User: The target is an HNH endonuclease from Microbacterium.

Target sequence: MHERAQGRCEGCGKIAPLELHHRKYRSRGGKHTTSNLVALCGWGNHTGCHGLAHGPNPPQGWSLPSGRCDPAEELFLHHWGLIYLKD

Starting minibinder: SRFARRILRRVISAVMRVTRAKERLGGRILSDRIGREIKRLTREIAAKADRIEELLRRDNPGDERELERLAREIERLVDRLVAIIEAQL

This is the structural model for those sequences.
């Protein structure tokens, strides 16, 4: 688990069991890196913040586009504000 | 407060055990029955953690017994959920 989250959903801030979410999906070339991974509440792609990340209108930086993008250069809407995630 | 920090550390430690177990599970395919049980327990743990945070925001000394009860319930649910996940590995 990413130590960065410390038991709180990085989207909503609630204490909950978390799942790792690839901001840039593996199908789009996303890698298993700390800048591309966020810990979100929910179970699977349909509930909680993890479900929102896979839904039609994900918050900024939760679902990154195909093509050339570096997740470390993309803002992520964290529960405390917009931040960059570092490798 | 010292009590609130202790309760939060206890609950966070417990939920992180589930998070680590879920990471090990990855994308493994589960039966519908097992998947539903994991989903149910995850929701129940999250709901009790929400209740703990709500009570802590009220900052009422009379709530300490309820807070300890909720923490124990979370730990029991976490034990069960981790066992279910680990049985799938």
């Amino acid at each position: 688990m990413h130590e960065r989250a410390q038991g709180r959903c990085e989207g909503c801030g609630k204490i909950a069991p978390l799942e790792l979410h690839h901001r840039k999906y593996r199908s789009r070339g996303g890698k298993h890196t700390t800048s591309n991974l966020v810990a979100l509440c929910g179970w699977g792609n349909h509930t909680g913040c993890h479900g929102l990340a896979h839904g039609p209108n994900p918050p900024q930086g939760w679902s990154l586009p195909s093509g050339r993008c570096d997740p470390a250069e993309e803002l992520f809407l964290h529960h405390w504000g917009l931040i960059y995630l570092k490798d | 407060s010292r009590f609130a920090r202790r309760i939060l550390r206890r609950v966070i430690s417990a939920v992180m055990r589930v998070t680590r177990a879920k990471e090990r599970l990855g994308g493994r395919i589960l039966s519908d029955r097992i998947g539903r049980e994991i989903k149910r327990l995850t929701r129940e743990i999250a709901a009790k953690a929400d209740r703990i945070e709500e009570l802590l925001r009220r900052d009422n000394p009379g709530d300490e017994r309820e807070l300890e009860r909720l923490a124990r319930e979370i730990e029991r649910l976490v034990d069960r959920l981790v066992a279910i996940i680990e049985a799938q590995l």

Expert: All structures and binding effects here are model predictions, so experiments might show something different.

User: What happens if the binder takes glycine 35 to valine, threonine 42 to isoleucine and aspartate 50 to glutamine?

Expert: The mutant is predicted to be tolerated, with no real gain, so the starting design stays. In the binder's second helix, Ile42 keeps threonine's contact with target Pro17 and also reaches Trp43, which Val35 only grazes. Gln50 gives up the salt bridge to target Lys14. The added hydrophobic packing may offset that loss.

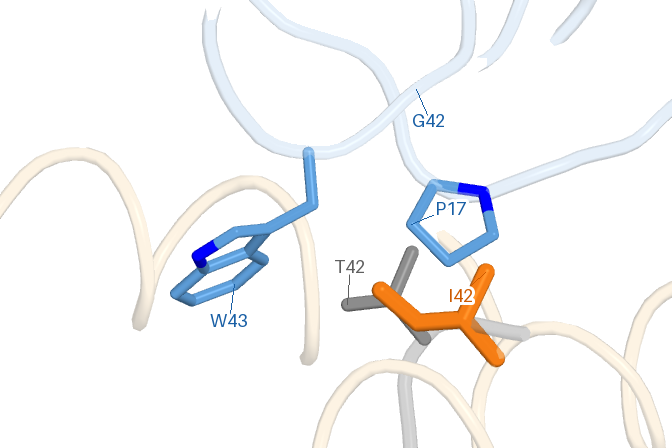
Threonine 42 to isoleucine near target Pro17, Gly42 and Trp43, with the old side chain gray, the new one orange and target residues blue. Only one of the repeated predictions is pictured each time, with dashes for its possible hydrogen bonds; the text goes by what most predictions agree on, which may be fewer bonds.

User: What about glycine 35 to isoleucine, threonine 42 to tyrosine and glutamate 53 to tryptophan?

Expert: The calculation disfavors this mutant. Tyr42 adds hydrogen bonds to the target backbone at Pro17 and Gly42, but Ile35 finds no lasting contact. Trp53 lies against target Arg8, losing glutamate's salt bridge to it and the packing on Ile15. That lost charge pair is a plausible cost.

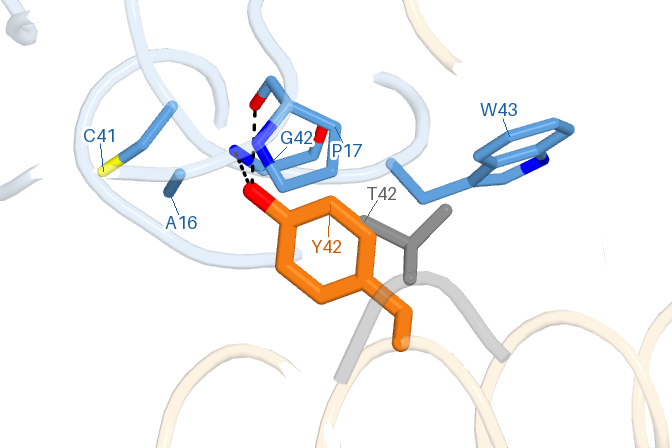
Threonine 42 to tyrosine near target Pro17, Gly42 and Trp43.

User: And alanine 21 to glutamine, lysine 22 to methionine and glycine 35 to asparagine?

Expert: This combination is predicted to be advantageous and becomes the best design so far, carrying all three substitutions forward. On the first helix, Met22 trades lysine's salt bridge with target Glu19 for packing on Pro17, while still touching Trp43. Asn35 hydrogen-bonds to Trp43, and binder Leu25 now packs there too. Gln21, like the alanine, has no stable contact. A flexible nonpolar chain plausibly suits the proline and tryptophan rings, though no single substitution can take the credit.

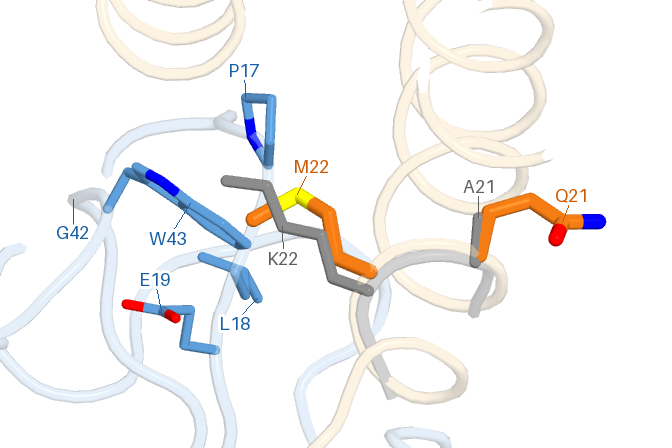
Lysine 22 to methionine and alanine 21 to glutamine, with target Pro17, Glu19 and Trp43.

User: How does it fare with valine 11 to tyrosine, leucine 30 to glutamate and isoleucine 38 to valine?

Expert: The mutant is strongly disfavored by the calculation. No reliable binding arrangement emerges, so there are no new contacts to compare. Previously, binder Ile38 packed against target Trp43, loop residue Leu30 brushed it, and Val11 brushed Ile15. Changing these nonpolar residues might disturb the interface or the binder's own fold.

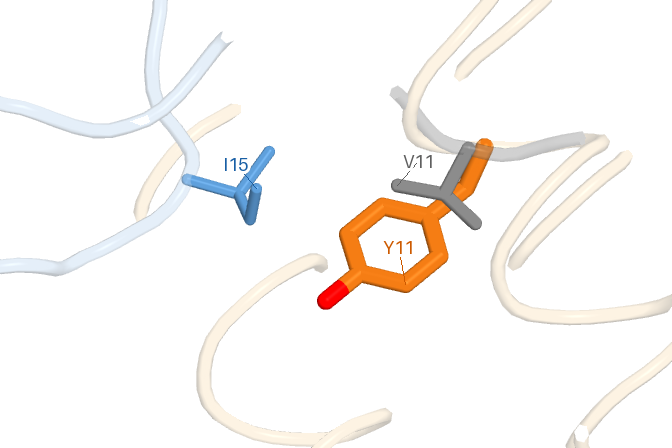
Valine 11 to tyrosine, with target Ile15.

User: What do arginine 20 to tyrosine and glutamate 53 to valine do?

Expert: They are predicted to be damaging. Binder Arg20 only skimmed target Met1 and Glu3, and Tyr20 holds no contact. Val53 cannot form the salt bridge with target Arg8 and hardly reaches Ile15. As with tryptophan at 53, the result suggests that a long acidic side chain is useful here.

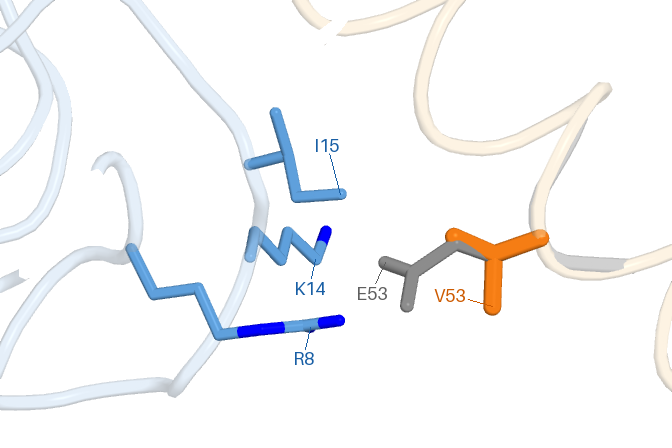
Glutamate 53 to valine near target Arg8, Lys14 and Ile15.

User: Suppose we make glutamate 23 to glutamine and alanine 49 to methionine.

Expert: The pair is disfavored by the calculation. Gln23 still packs on target Leu20 but loses glutamate's hydrogen bond to the Met1 backbone. Met49 touches target Ile15 as alanine did, while binder Glu53 loses its contact with that residue. The larger side chain may crowd this spot, although the change at 23 could also contribute.

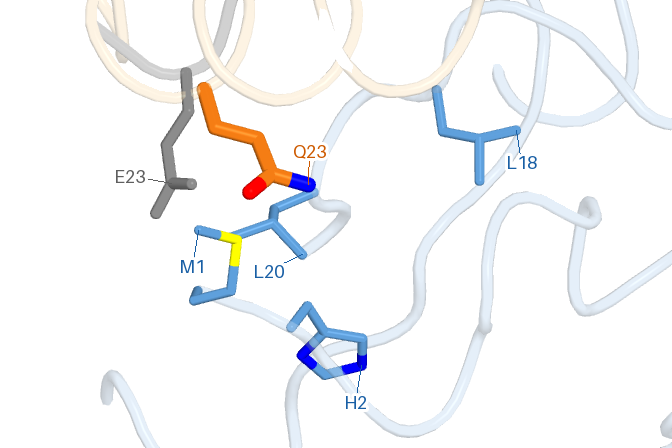
Glutamate 23 to glutamine near target Met1, His2 and Leu20.

User: What about methionine 22 to arginine, isoleucine 45 to tyrosine and aspartate 50 to serine?

Expert: These are predicted to be severely damaging. Arg22 leaves target Pro17 for Glu19, keeps Trp43 and hydrogen-bonds to the Gly42 backbone. Tyr45 extends from Pro17 across target Ala16 and Ile15, bonding to the latter's backbone, while Ser50 loses the Lys14 salt bridge. Binder Thr42 and Ala49 also lose their packing, so the new hydrogen bonds may come at the price of a close fit.

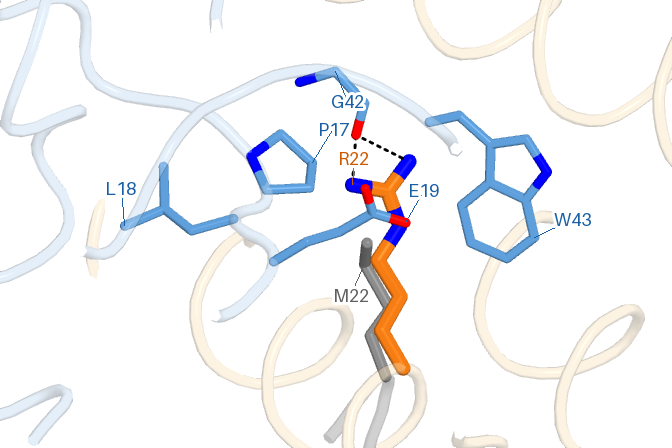
Methionine 22 to arginine near target Pro17, Glu19, Gly42 and Trp43.

User: And leucine 25 to glycine with alanine 49 to tryptophan?

Expert: The calculation heavily disfavors this mutant and finds no trustworthy placement on the target. Glycine removes the side chain that lay against target Trp43, and it tends to weaken helices. Tryptophan puts a large ring where alanine met target Ile15, which fits the idea that position 49 has little room. Either could be responsible.

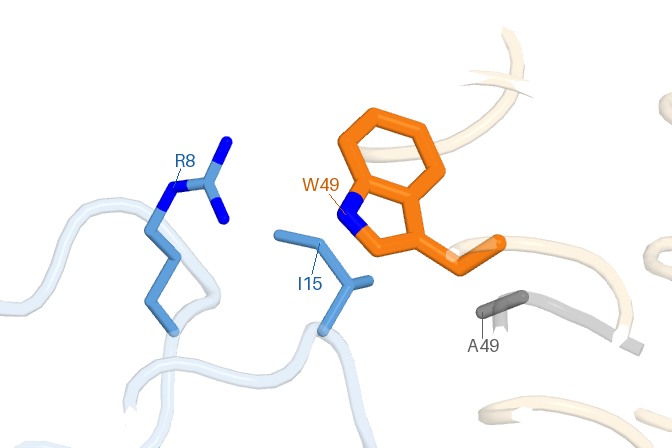
Alanine 49 to tryptophan, with target Arg8 and Ile15.

User: What comes of threonine 19 to serine and glycine 26 to glutamate?

Expert: The mutant is favored by the calculation, and both substitutions enter the best design so far. Ser19 preserves threonine's packing and backbone hydrogen bond with target Leu18. In the binder's loop, where glycine had no steady partner, Glu26 forms a salt bridge with target Arg26. Binder Ala46 also gains contact with target Ala16, while Val15 slips off Pro17 and Glu23 loses its Met1 bond. The new charge pair is the likeliest benefit, though it is not tested alone.

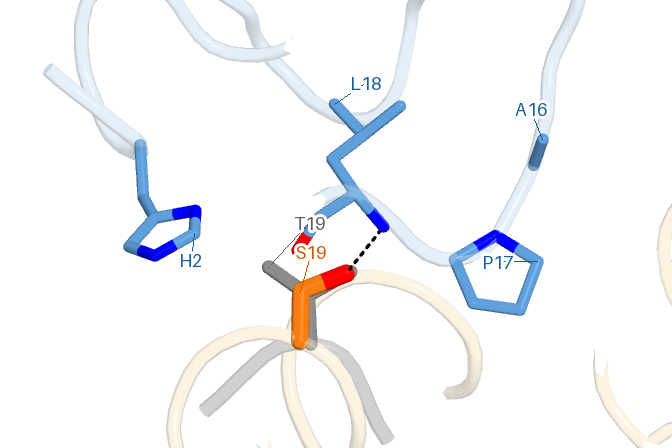
Threonine 19 to serine near target Pro17 and Leu18.

User: What about leucine 8 to glutamate and alanine 46 to arginine?

Expert: They are predicted to be roughly neutral and are not kept. Binder Leu8 only grazed target Ile15, whereas Glu8 pairs with target Arg8. Arg46 keeps the contact with target Ala16 and extends to Lys14, but binder Asp50 loses its salt bridge to that lysine. One charge pair seems to replace another.

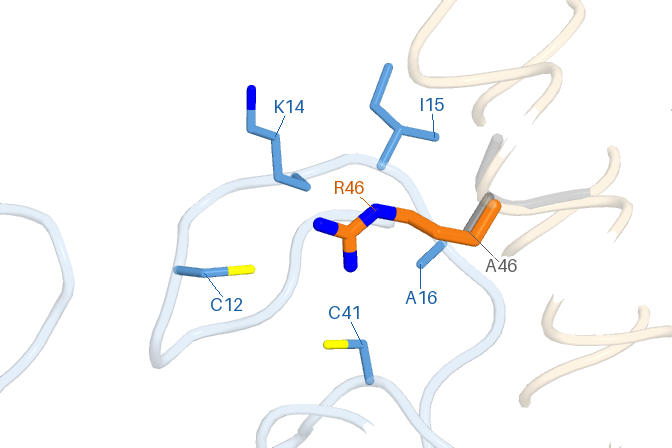
Alanine 46 to arginine near target Lys14 and Ala16.

User: How about methionine 16 to glutamine, methionine 22 to phenylalanine and isoleucine 38 to tyrosine?

Expert: The prediction is that they do serious damage. Gln16 keeps target Gly7 but loses Gln6. Phe22 lies along target Pro17, Leu18 and Glu19, abandoning Trp43, which Tyr38 still touches as isoleucine did. Rigid aromatic rings may fit this region less well than methionine and isoleucine, but the contacts do not fully explain so large a drop.

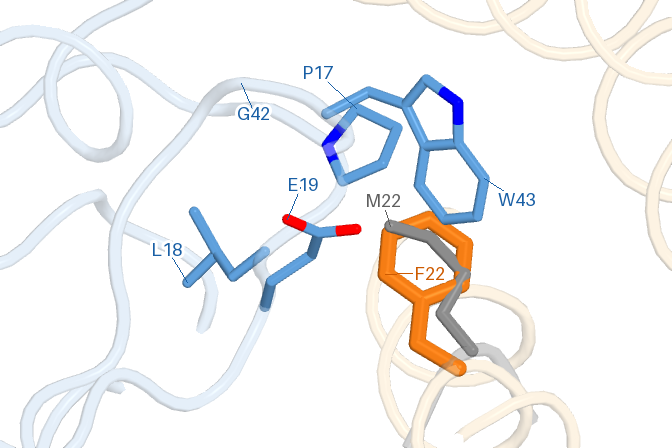
Methionine 22 to phenylalanine near target Pro17, Leu18, Glu19 and Trp43.

User: And methionine 16 to leucine, serine 19 to threonine and leucine 25 to lysine?

Expert: This mutant is disfavored by the calculation. Leu16 retains target Gly7 without Gln6, and Thr19 makes the same Leu18 contacts as serine. Lys25 no longer packs on target Trp43, and binder Ala46 leaves target Ala16. Losing nonpolar cover on the tryptophan is a reasonable suspect.

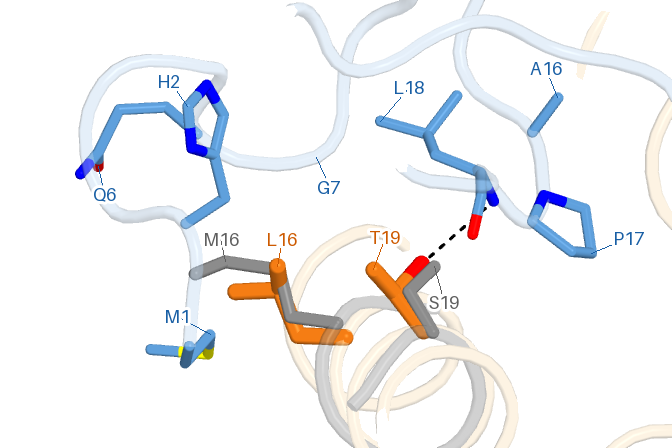
Serine 19 to threonine and methionine 16 to leucine, with target Gln6, Gly7 and Leu18.

User: What happens with threonine 42 to methionine, alanine 46 to valine and aspartate 50 to tyrosine?

Expert: Together they are predicted to be damaging. Met42 spreads from target Pro17 to Gly42 and Trp43, and Val46 keeps alanine's contact with Ala16. Tyr50 loses target Lys14 entirely. Other mutants tolerate losing that salt bridge, so it is an incomplete explanation, and the added bulk may matter too.

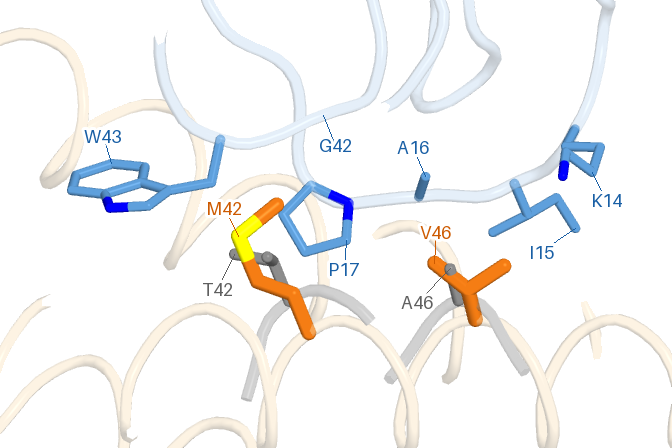
Alanine 46 to valine and threonine 42 to methionine, with target Ala16, Pro17, Gly42 and Trp43.

User: What about valine 15 to glutamine and glutamate 26 to glutamine?

Expert: The calculation disfavors them. Gln15 keeps valine's contacts with target Ile15 and Ala16, reaches Gly7 and Pro17, and hydrogen-bonds to the Gly7 and Ala16 backbone. Gln26 gives up target Arg26 for Glu19 and Leu20, bonding to the latter's backbone. These bonds apparently fail to repay the lost salt bridge or the cost of burying a polar group at 15.

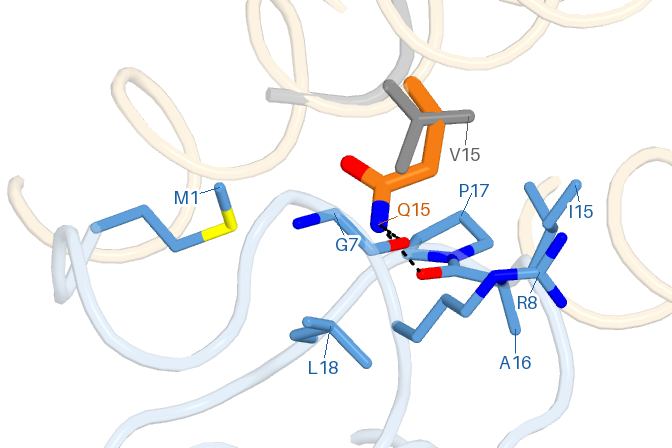
Valine 15 to glutamine near target Gly7, Ile15, Ala16 and Pro17.

User: And methionine 16 to threonine with lysine 39 to arginine?

Expert: Both are predicted to be tolerated, leaving the best design so far unchanged. Arg39 packs on target Trp43 and Thr47 just as lysine does, consistent with their similar long, positive side chains. Thr16 loses target Gln6 and scarcely meets Gly7, which suggests that methionine's contacts there are dispensable.

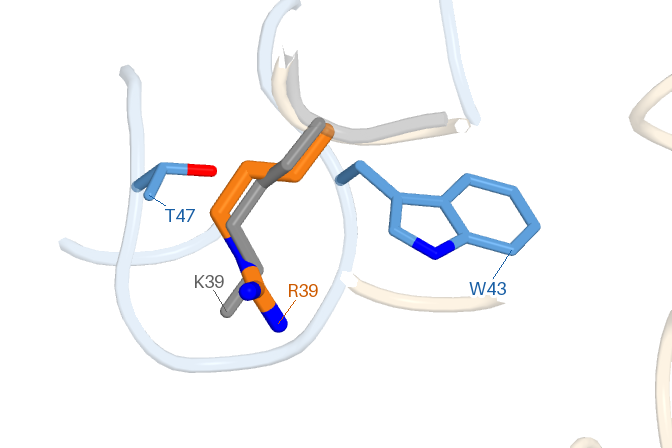
Lysine 39 to arginine beside target Trp43 and Thr47.

User: What do methionine 16 to lysine, serine 19 to leucine and isoleucine 38 to proline do?

Expert: They are predicted to be highly damaging. The binder shifts on the target, and Lys16 and Leu19 make no lasting contacts. The hydrogen bond to target Leu18 disappears, as does binder Glu26's salt bridge. Pro38 still touches target Trp43, but proline may distort the second helix, and leucine lacks the hydroxyl that serine and threonine offer the target backbone.

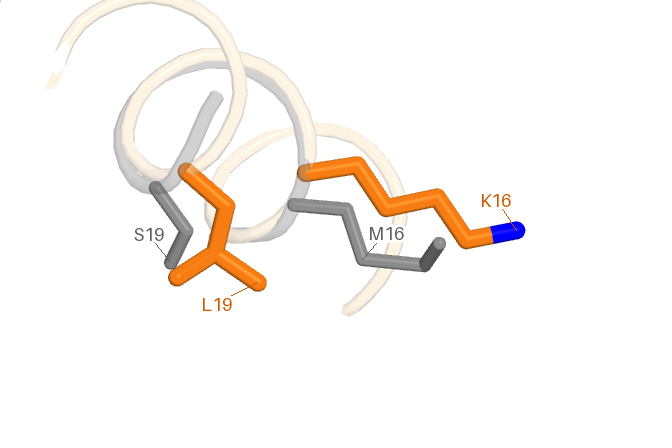
Serine 19 to leucine and methionine 16 to lysine, with the earlier binder superimposed on the new pose and no target residue near enough to draw.

User: How about glutamate 23 to aspartate and alanine 46 to glycine?

Expert: The calculation neither favors nor disfavors the pair, so it is not adopted. Asp23 keeps the hydrogen bond that glutamate now makes to target His2, along with the packing on Leu20, and also packs on His2. Gly46 swaps contact with target Ala16 for a hydrogen bond from its own backbone to Lys14, while binder Asp50 packs less on that lysine. The shorter acid seems to do the same job.

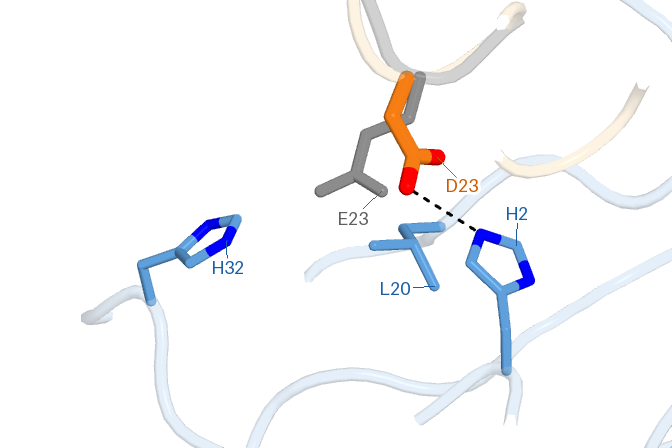
Glutamate 23 to aspartate near target His2, Leu20 and His32.

User: Which design is best overall, and what does this target want?

Expert: The best design combines threonine 19 to serine, alanine 21 to glutamine, lysine 22 to methionine, glycine 26 to glutamate and glycine 35 to asparagine. It is favored over the start, with a confidently predicted interface.

Final sequence: SRFARRILRRVISAVMRVSRQMERLEGRILSDRINREIKRLTREIAAKADRIEELLRRDNPGDERELERLAREIERLVDRLVAIIEAQL

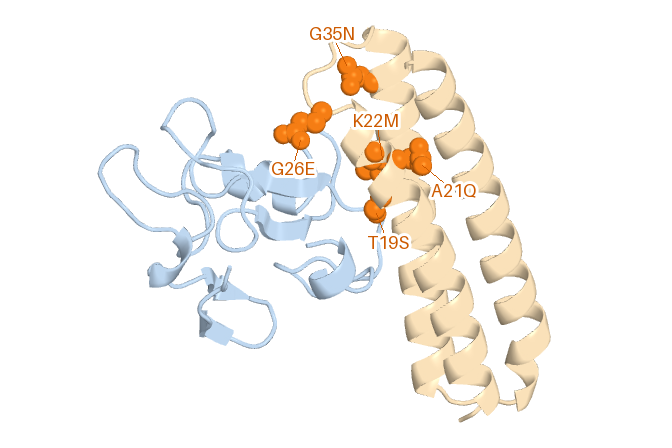
The final complex, with the target pale blue, the binder pale orange and side chains that differ from the start as orange spheres.

The predictions favor close, mostly nonpolar packing on the target's Ile15 to Pro17 stretch and on Trp43. Binder Ile12, Val15, Val18, Thr42, Ile45 and a small Ala49 cover the stretch. Met22 spans Pro17 and Trp43, and Leu25, Ile38 and a long basic residue at 39 surround the tryptophan, with Asn35 supplying a hydrogen bond.

They also favor a small hydroxyl side chain at binder position 19 for the target's Leu18 backbone, and acids at 23, 26 and 53 for target His2, Arg26 and Arg8. Binder Asp50's pairing with target Lys14 looks more negotiable, and positions 16 and 46 accept some variation.

Because the substitutions come in groups, the cautions are inferences. The predictions argue against bulk at binder positions 45 and 49, replacing Met22, Leu25 or Ile38, and removing the charge at 26 or 53. Extra hydrogen bonds do not appear to compensate for lost packing or charge pairs.